The site on this Vgr related protein poses a problem of covering exposed aromatic rings. Tryptophan, phenylalanine and proline side chains sit largely on loops, with arginines nearby, so a binder has to fit an irregular greasy surface while accommodating positive charge beside it.

The target sequence: MTARLLTRGEIALARSIYHDSIDLSVVEVRRRKWFPFQPRRTVMAPTGHIHFHPACPFWCEDFSRADLMLRGLFLHELCHVWQSQSGIFLPIRRHPFCRYSYSLKPGLRLPQYGLEQQAEIVRHAYLLREGAVVPGAPELEQYESLLAIFR

The starting design, a 63-residue minibinder: MEVKVFDTLREARRFAERIVEEARRRGKEVEAYYDEDGNLWYEWDEHAAMVLEFNRKAYVVWM

Backbone model:
């Protein structure tokens, strides 16, 4: 199939981070490019659905059963789904110099970080919850305070 | 990638049509089609333009 809804496992995984912040019932995982030039290994979620190049090696039938890297990727892209469902037209708000790296600063809330930084913060929080090492990452407690926005 | 926002889909379509007219004037063969979400696409060579509605606004995205 070239598109599917989320599996029950994927919904449970998504809810563990985003709770009710995303209308998961309408989210599609699509095995087709969003834009004609989408690179083979680039995953995009610009309008509330997750787009994979047909030859993308990261495609899964169920990300909740995939390895840790792919589960993190899925949660990263769902952050863009959240941003899109919040009314952000991601192509107009992104620019070629978007930062993925970040330094957590006391008192900043998640939306005050850049759009890609937000998605990476979520991904790293998930990795830390799963017991993985994220080099240079601060304590999980700091991430949990940022993720409180979803509760 | 370039993006422009419009108040109406009609305005967005007119803007995209000007891009396409320029391409056709240069001799390009422009393919036009609708995707599964109903968005209008134009493609020629290594270029593309898309017209869509999002959150009660219309957009043209092109490169």
């Amino acid at each position: 199939m070239t598109a599917r809804l989320l599996t029950r496992g994927e919904i449970a995984l998504a809810r563990s981070i985003y709770h009710d912040s995303i209308d998961l019932s309408v989210v599609e995982v699509r095995r087709r490019k969003w834009f004609p030039f989408q690179p083979r290994r680039t995953v995009m979620a610009p309008t509330g659905h997750i787009h994979f190049h047909p030859a993308c090696p990261f495609w899964c039938e169920d990300f909740s059963r995939a390895d840790l890297m792919l589960r993190g990727l899925f949660l990263h892209e769902l952050c863009h789904v959240w941003q899109s469902q919040s009314g952000i037209f991601l192509p107009i708000r992104r620019h070629p110099f978007c930062r993925y790296s970040y330094s957590l600063k006391p008192g900043l809330r998640l939306p005050q970080y850049g759009l890609e930084q937000q998605a990476e913060i979520v991904r790293h929080a998930y990795l830390l919850r799963e017991g993985a090492v994220v080099p240079g990452a601060p304590e999980l407690e700091q991430y949990e305070s940022l993720l409180a926005i979803f509760r | 990638m370039e993006v422009k926002v419009f108040d109406t889909l009609r305005e967005a379509r007119r803007f995209a049509e000007r891009i396409v007219e320029e391409a056709r004037r240069r001799g390009k063969e422009v393919e036009a089609y609708y995707d599964e979400d109903g968005n209008l696409w134009y493609e020629w060579d290594e270029h593309a333009a898309m017209v869509l509605e999002f959150n009660r606004k219309a957009y043209v995205v092109w490169m």

All structures here are computed, as is every verdict on whether an edit strengthens, weakens or maintains binding; nothing is measured. The binder lays its β-strands against two target patches, one around Trp34, Phe35, Pro36 and Phe37, the other around Phe89. Each candidate is made from the incumbent, the best design so far, and compared with it.

The first candidate changes binder Asp37 to Glu and Trp62 to Val. Asp37, in a loop, forms a salt bridge with target Arg30, while Trp62, on strand 5, only grazes target Phe35. The pair is predicted to impair binding, and no reliable bound arrangement emerges. Glutamate keeps the charge, so its extra length may be the trouble, though losing the tryptophan could matter too.

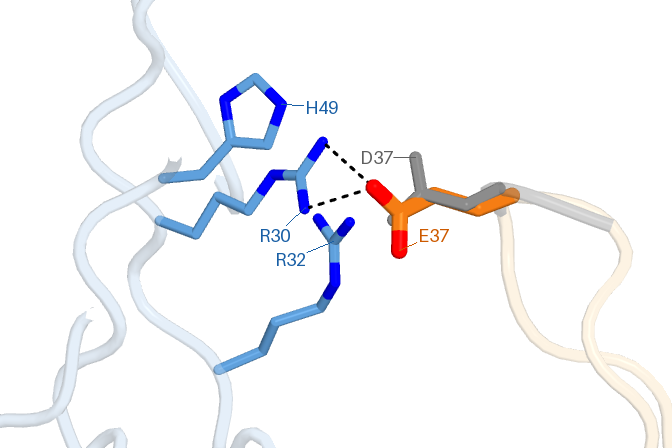
Binder Asp37 to Glu, with the old side chain in gray, the new in orange, and target Arg30, Arg32 and His49 in blue. Dashes in these pictures mark polar contacts in a single prediction; only those that persist from model to model count as bonds in the text.

Asp37 to Glu next comes with Tyr59 to Phe, altering the Arg30 bridge and a strand 5 ring that rests on target Phe89. Again the edits are predicted to impair binding, with the binder's placement uncertain. Suspicion falls on the shared glutamate, although it is not tested alone.

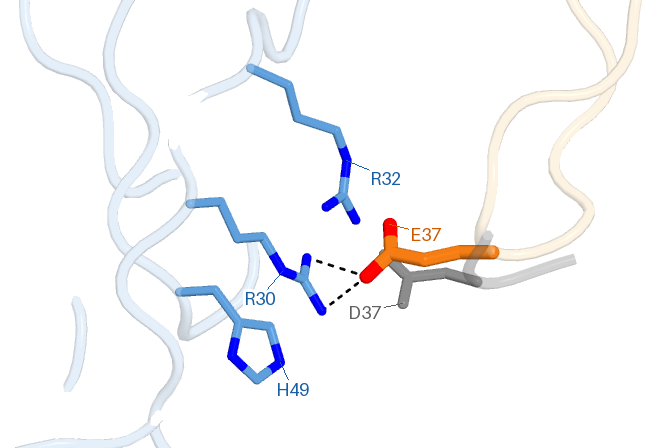
Binder Asp37 to Glu beside target Arg30, Arg32 and His49.

Glu43 to Phe and Asn55 to Asp alter a strand 3 residue lying against target Pro36 and a loop residue brushing target Gly87. This candidate is predicted to impair binding and yields no dependable complex. Aromatic rings often stack well on proline, but nothing here shows such a gain or reveals which edit is costly.

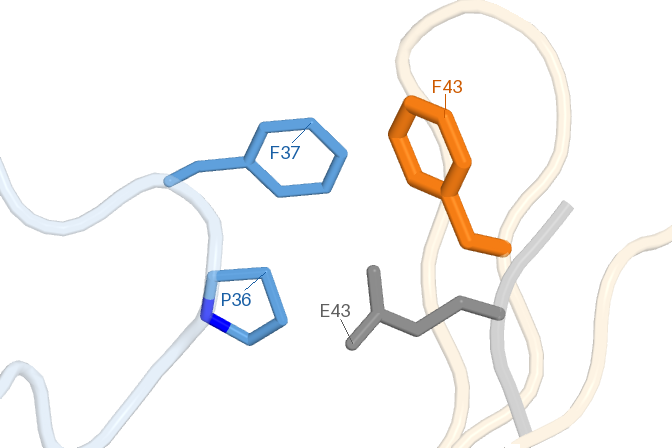
Binder Glu43 to Phe near target Pro36 and Phe37.

Another candidate combines Glu46 to Asp, in a loop that just reaches target Phe37, with Val61 to Leu, where strand 5 meets target Phe89. Conservative as both are, together they are predicted to impair binding. The docking is too uncertain to supply a reason.

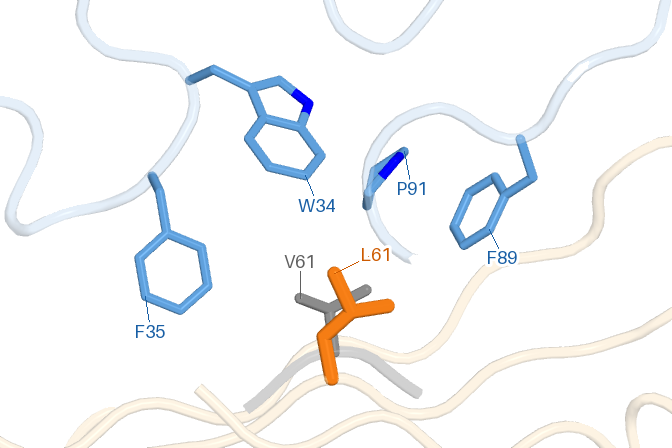
Binder Val61 to Leu among target Trp34, Phe35, Phe89 and Pro91.

On strand 1, binder Val3 touches target Phe89, Pro91 and Ile92; on strand 4, Ala48 sits against target Phe35 and Pro36. Changing Val3 to Ile and Ala48 to Glu is predicted to impair binding, leaving no well-defined complex. A carboxylate pressed against nonpolar rings is a plausible cause, as is crowding by isoleucine.

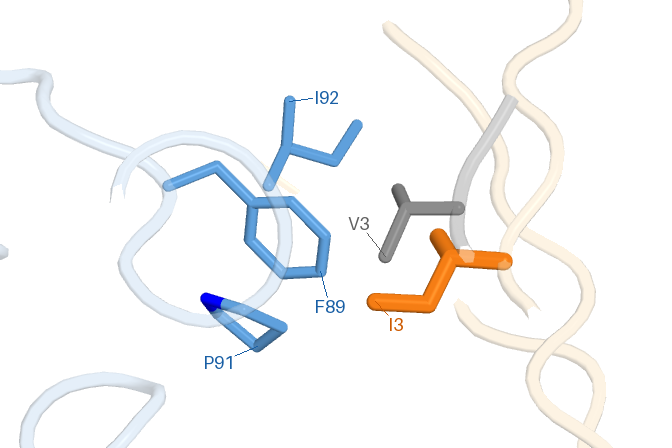
Binder Val3 to Ile with target Phe89, Pro91 and Ile92.

Glu46 to Asp, at the fringe of target Phe37, is now paired with Met63 to Gln, on strand 5 against target Phe35 and Phe37. Predicted binding is essentially unchanged, and the incumbent stays. Both new residues keep their predecessors' contacts, suggesting that a polar side chain of similar length can stand in for this methionine.

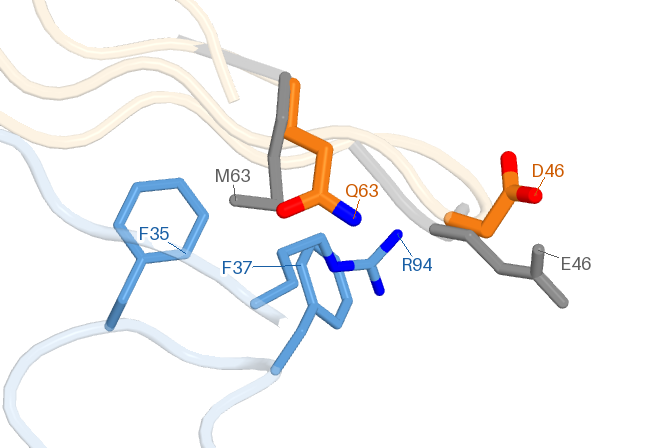
Binder Met63 to Gln and Glu46 to Asp, with target Phe35, Phe37 and Arg94.

Leu52 to Pro and Phe54 to Pro both fall on strand 4, where the leucine contacts target Phe89 and the phenylalanine covers target Ser84, Ile88 and Phe89. The edits are predicted to impair binding, and the binder finds no convincing seat. Proline lacks the amide hydrogen used in strand pairing, so the sheet probably suffers along with the packing.

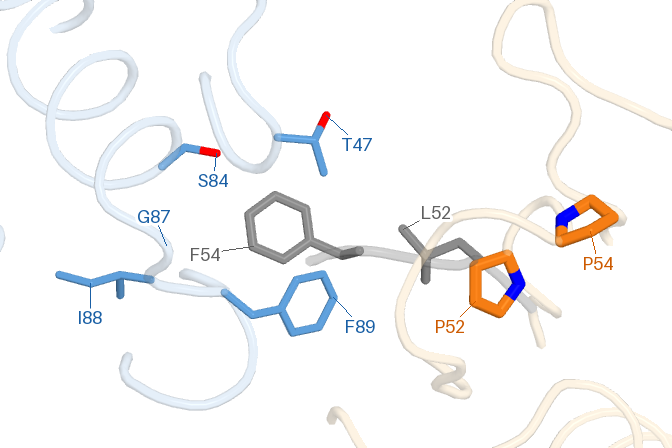
Binder Phe54 to Pro and Leu52 to Pro, overlaid on the earlier design's pose, with target Thr47, Ser84, Ile88 and Phe89.

Asp37 to Trp replaces the partner of target Arg30, and Ala48 to Lys replaces the methyl group facing target Phe35 and Pro36. The combination is predicted to impair binding, without a trustworthy bound structure. Either could be responsible, since one removes a charge pair and the other brings a long cation to a greasy patch.

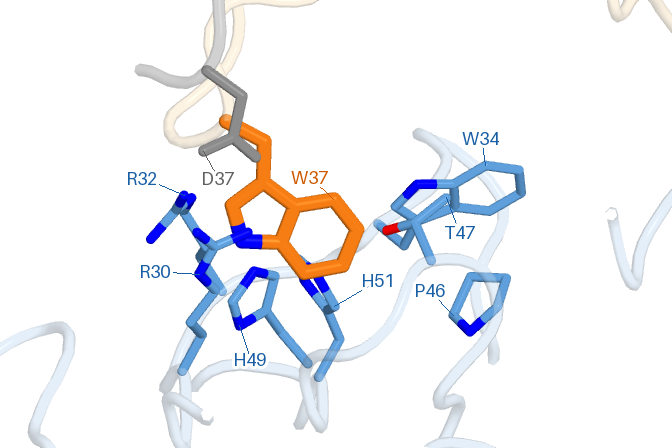
Binder Asp37 to Trp, superposed on the earlier design's pose, near target Arg30, Arg32, Trp34 and His51.

Leu52 to Thr and Phe54 to Asn revisit the two binder residues on strand 4 that share target Phe89. These edits too are predicted to impair binding, and the placement is unresolved. With no proline involved, the simpler inference is that small polar groups cover this patch poorly.

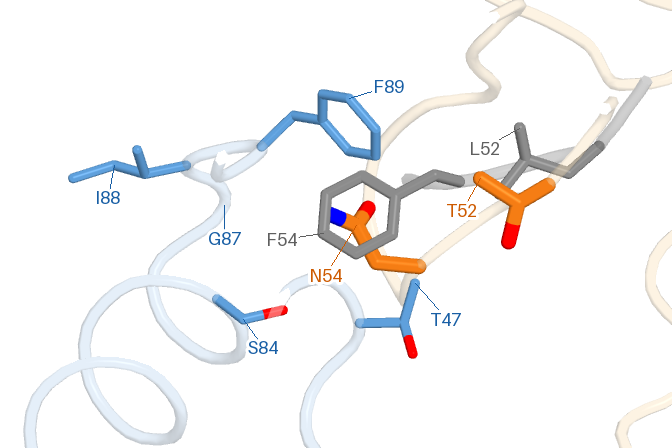
Binder Phe54 to Asn and Leu52 to Thr opposite target Thr47, Ser84, Ile88 and Phe89.

Val5 to Glu, on strand 1, and Asp35 to Asn, on strand 2, change binder residues with no persistent target contact. The pair is predicted to improve binding and becomes the incumbent. Glu5 now skims target Ile92 and Asn35 skims target Trp34, contacts too light to explain the gain, though removing a charge beside the indole may help. In this model, binder Asp37 bridges both target Arg30 and Arg32, and several other binder residues reach additional partners.

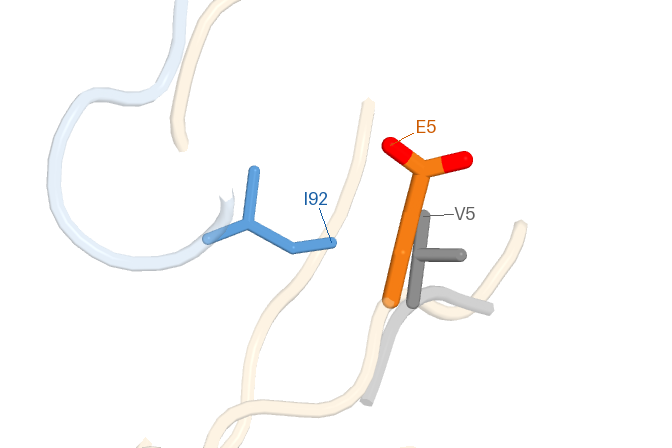
Binder Val5 to Glu next to target Ile92.

With Glu5 and Asn35 carried forward, Glu46 to Asp and Val61 to Leu return. Glu46 still brushes target Phe37, while Val61 now touches target Trp34, Phe35 and Phe89. On this background also, the pair is predicted to impair binding. Asp46 keeps its faint contact, Leu61 trades Phe35 for target Pro91, and binder Val3 loses Phe89. Leucine seems to rearrange the local packing, but the cost cannot be assigned to it alone.

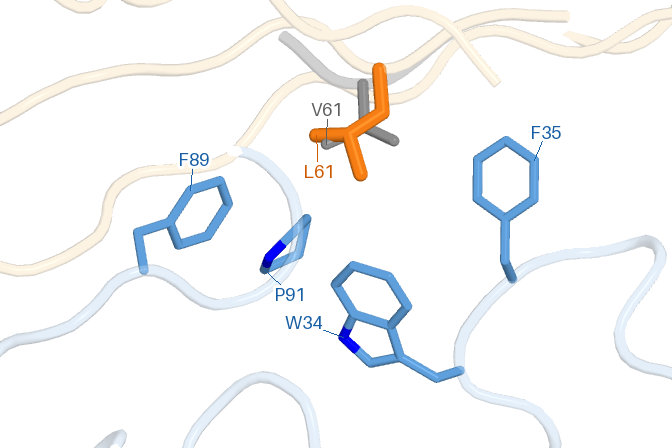
Binder Val61 to Leu facing target Trp34, Phe35, Phe89 and Pro91.

Glu46 to Leu changes that same marginal neighbor of target Phe37, and Phe54 to Gln removes a ring now spanning target Thr47, Ser84, Ile88 and Phe89. The candidate is predicted to impair binding. Leu46 gains no real grip. Gln54 retains Thr47 and Phe89 and hydrogen-bonds to Ser84 but gives up Ile88, so the polar bond may not repay the lost hydrophobic cover.

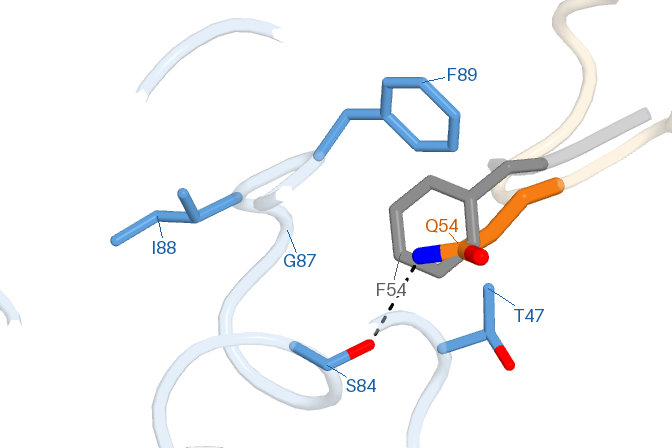
Binder Phe54 to Gln with target Thr47, Ser84, Ile88 and Phe89.

Binder Glu36 lies in a loop against target Thr2 and Arg32, and Met50 extends from strand 4 onto target Trp34 and Phe35. Shortening both, Glu36 to Asp and Met50 to Ala, is predicted to impair binding. Asp36 keeps only Arg32, and Ala50 makes no lasting contact. Elsewhere, binder Met1 loses target Phe35, Leu52 loses target Phe89, and Phe54 exchanges target Thr47 for Gly87. The penalty may reflect this wider loosening.

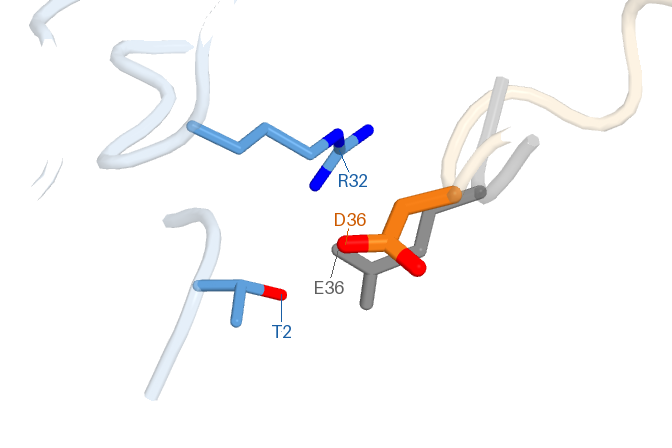
Binder Glu36 to Asp beside target Thr2 and Arg32.

Met50 to Lys and Phe54 to His act on both patches at once, the first over target Trp34 and Phe35, the second over target Thr47, Ser84, Ile88 and Phe89. They are predicted to impair binding severely, and no credible complex remains. Adding polarity against both hydrophobic surfaces probably makes them expensive to bury.

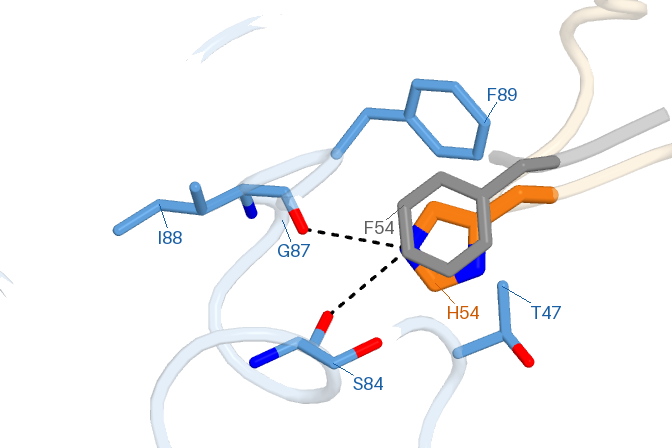
Binder Phe54 to His near target Thr47, Ser84, Ile88 and Phe89.

Two loop edits follow: Glu36 to His, beside target Thr2 and Arg32, and Glu46 to Phe, at the edge of target Phe37. Together they are predicted to impair binding. His36 holds Arg32 but not Thr2, and Phe46 remains only in glancing contact. Both replacements at position 36 thus lose Thr2, hinting that glutamate's reach and shape are useful.

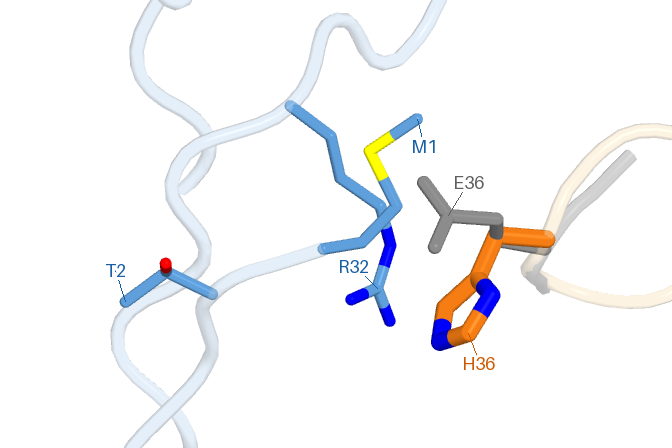
Binder Glu36 to His with target Met1, Thr2 and Arg32.

Met50 to Thr and Val61 to Leu change two binder residues that share target Trp34 and Phe35, with Val61 also touching Phe89. Binding is predicted to stay about level, so the incumbent is kept. Thr50 has no stable contact, while Leu61 meets target Trp34, Phe89 and Pro91. Binder Met1 loses Phe35, and Phe54 gains target Gly87 but releases Thr47 and Ser84. The methionine's contacts therefore appear dispensable, at least alongside Leu61.

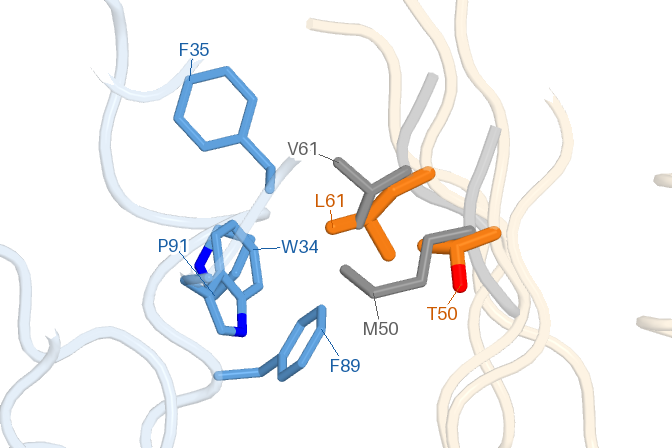
Binder Val61 to Leu and Met50 to Thr among target Trp34, Phe35, Phe89 and Pro91.

Asp37 to Leu removes the carboxylate bridging target Arg30 and Arg32, while Met50 to Val shortens the side chain over target Trp34 and Phe35. This is predicted to impair binding greatly, with no reliable docking. Since threonine, similar in shape to valine, can be tolerated at position 50, the lost salt bridges are the likelier cause, though the accompanying edits differ.

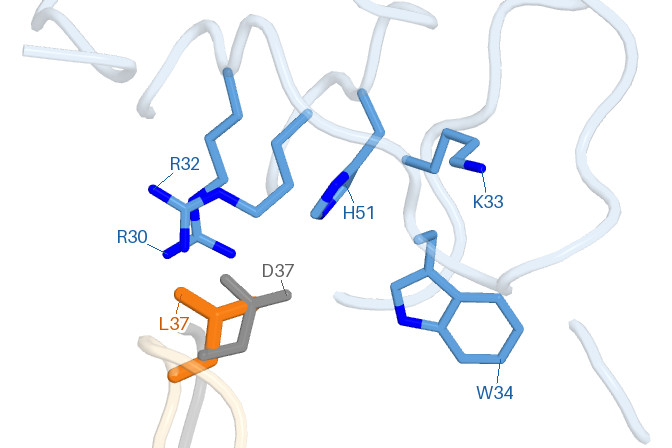
Binder Asp37 to Leu near target Arg30, Arg32, Lys33, Trp34 and His51.

Phe54 to His, over target Thr47, Ser84, Ile88 and Phe89, is next combined with Met63 to Gln, over target Phe35 and Phe37. The pairing is predicted to impair binding. Gln63 keeps both contacts. His54 retains Thr47 and Phe89 and hydrogen-bonds to Ser84, whose backbone also gains a hydrogen bond from binder Asn55, but the Ile88 contact goes. Because Gln63 is tolerated in an earlier candidate, the loss of phenylalanine is the more probable cost.

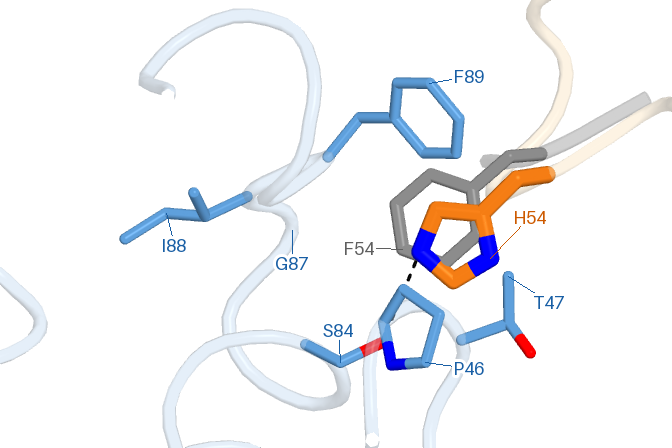
Binder Phe54 to His opposite target Thr47, Ser84, Ile88 and Phe89.

Trp41 to Val trims a strand 3 residue lying across target Trp34, Phe35 and Pro36, and Val61 to Leu enlarges one touching target Trp34, Phe35 and Phe89. This candidate is predicted to improve binding greatly and becomes the incumbent. Val41 keeps only Pro36, Leu61 contacts Trp34, Phe89 and Pro91, and binder Phe54 adds target Gly87. Leu61 brings no net gain in its other pairings, which points to Val41 or to the combination. Perhaps replacing the bulky indole with a good strand-former lets the target's aromatic loop settle against the sheet, but the contacts alone do not establish that.

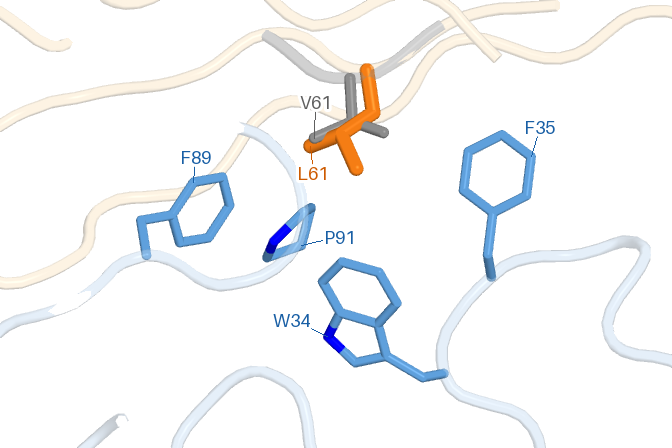
Binder Val61 to Leu against target Trp34, Phe35, Phe89 and Pro91.

This is the best design of the run. It carries Val5 to Glu, Asp35 to Asn, Trp41 to Val and Val61 to Leu, has a confidently modelled interface, and is predicted to bind far better than the start.

Its sequence: MEVKEFDTLREARRFAERIVEEARRRGKEVEAYYNEDGNLVYEWDEHAAMVLEFNRKAYVLWM

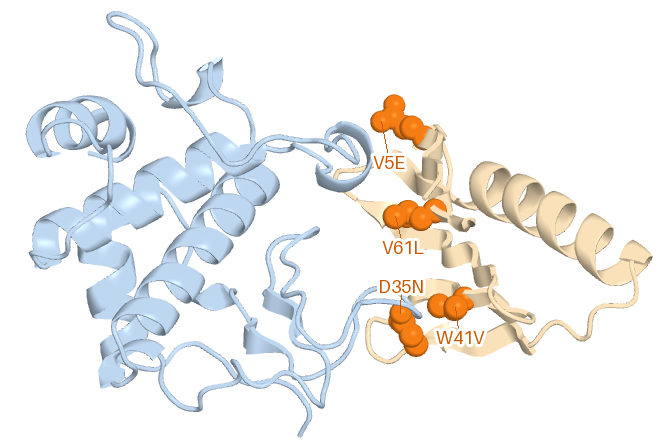
The whole final complex, with the target pale blue, the binder pale orange, and side chains that differ from the start as orange spheres.

For this target, the predictions favor a largely hydrophobic sheet flanked by an acidic loop. Around target Phe89, they favor phenylalanine at binder position 54, supported by Leu52, Tyr59 and an aliphatic residue at 61, with Val3 against target Pro91 and Ile92. Opposite target Trp34 to Phe37, they favor modest bulk, with Val41 paired with Leu61 and a small Ala48. Met50 and Met63 add cover there but can accept some neutral replacements. In the binder's loop, they favor Asp37 for target Arg30 and Arg32, and Glu36 for target Thr2 and Arg32. Glu5 and Asn35 are favored as a pair at the margin.

Because edits come in pairs, the warnings for single positions are inferences. The predictions argue against lengthening or neutralizing binder Asp37, placing charge at 48 or 50, putting proline in strand 4, or trading Phe54 for a polar side chain, even one that makes a hydrogen bond.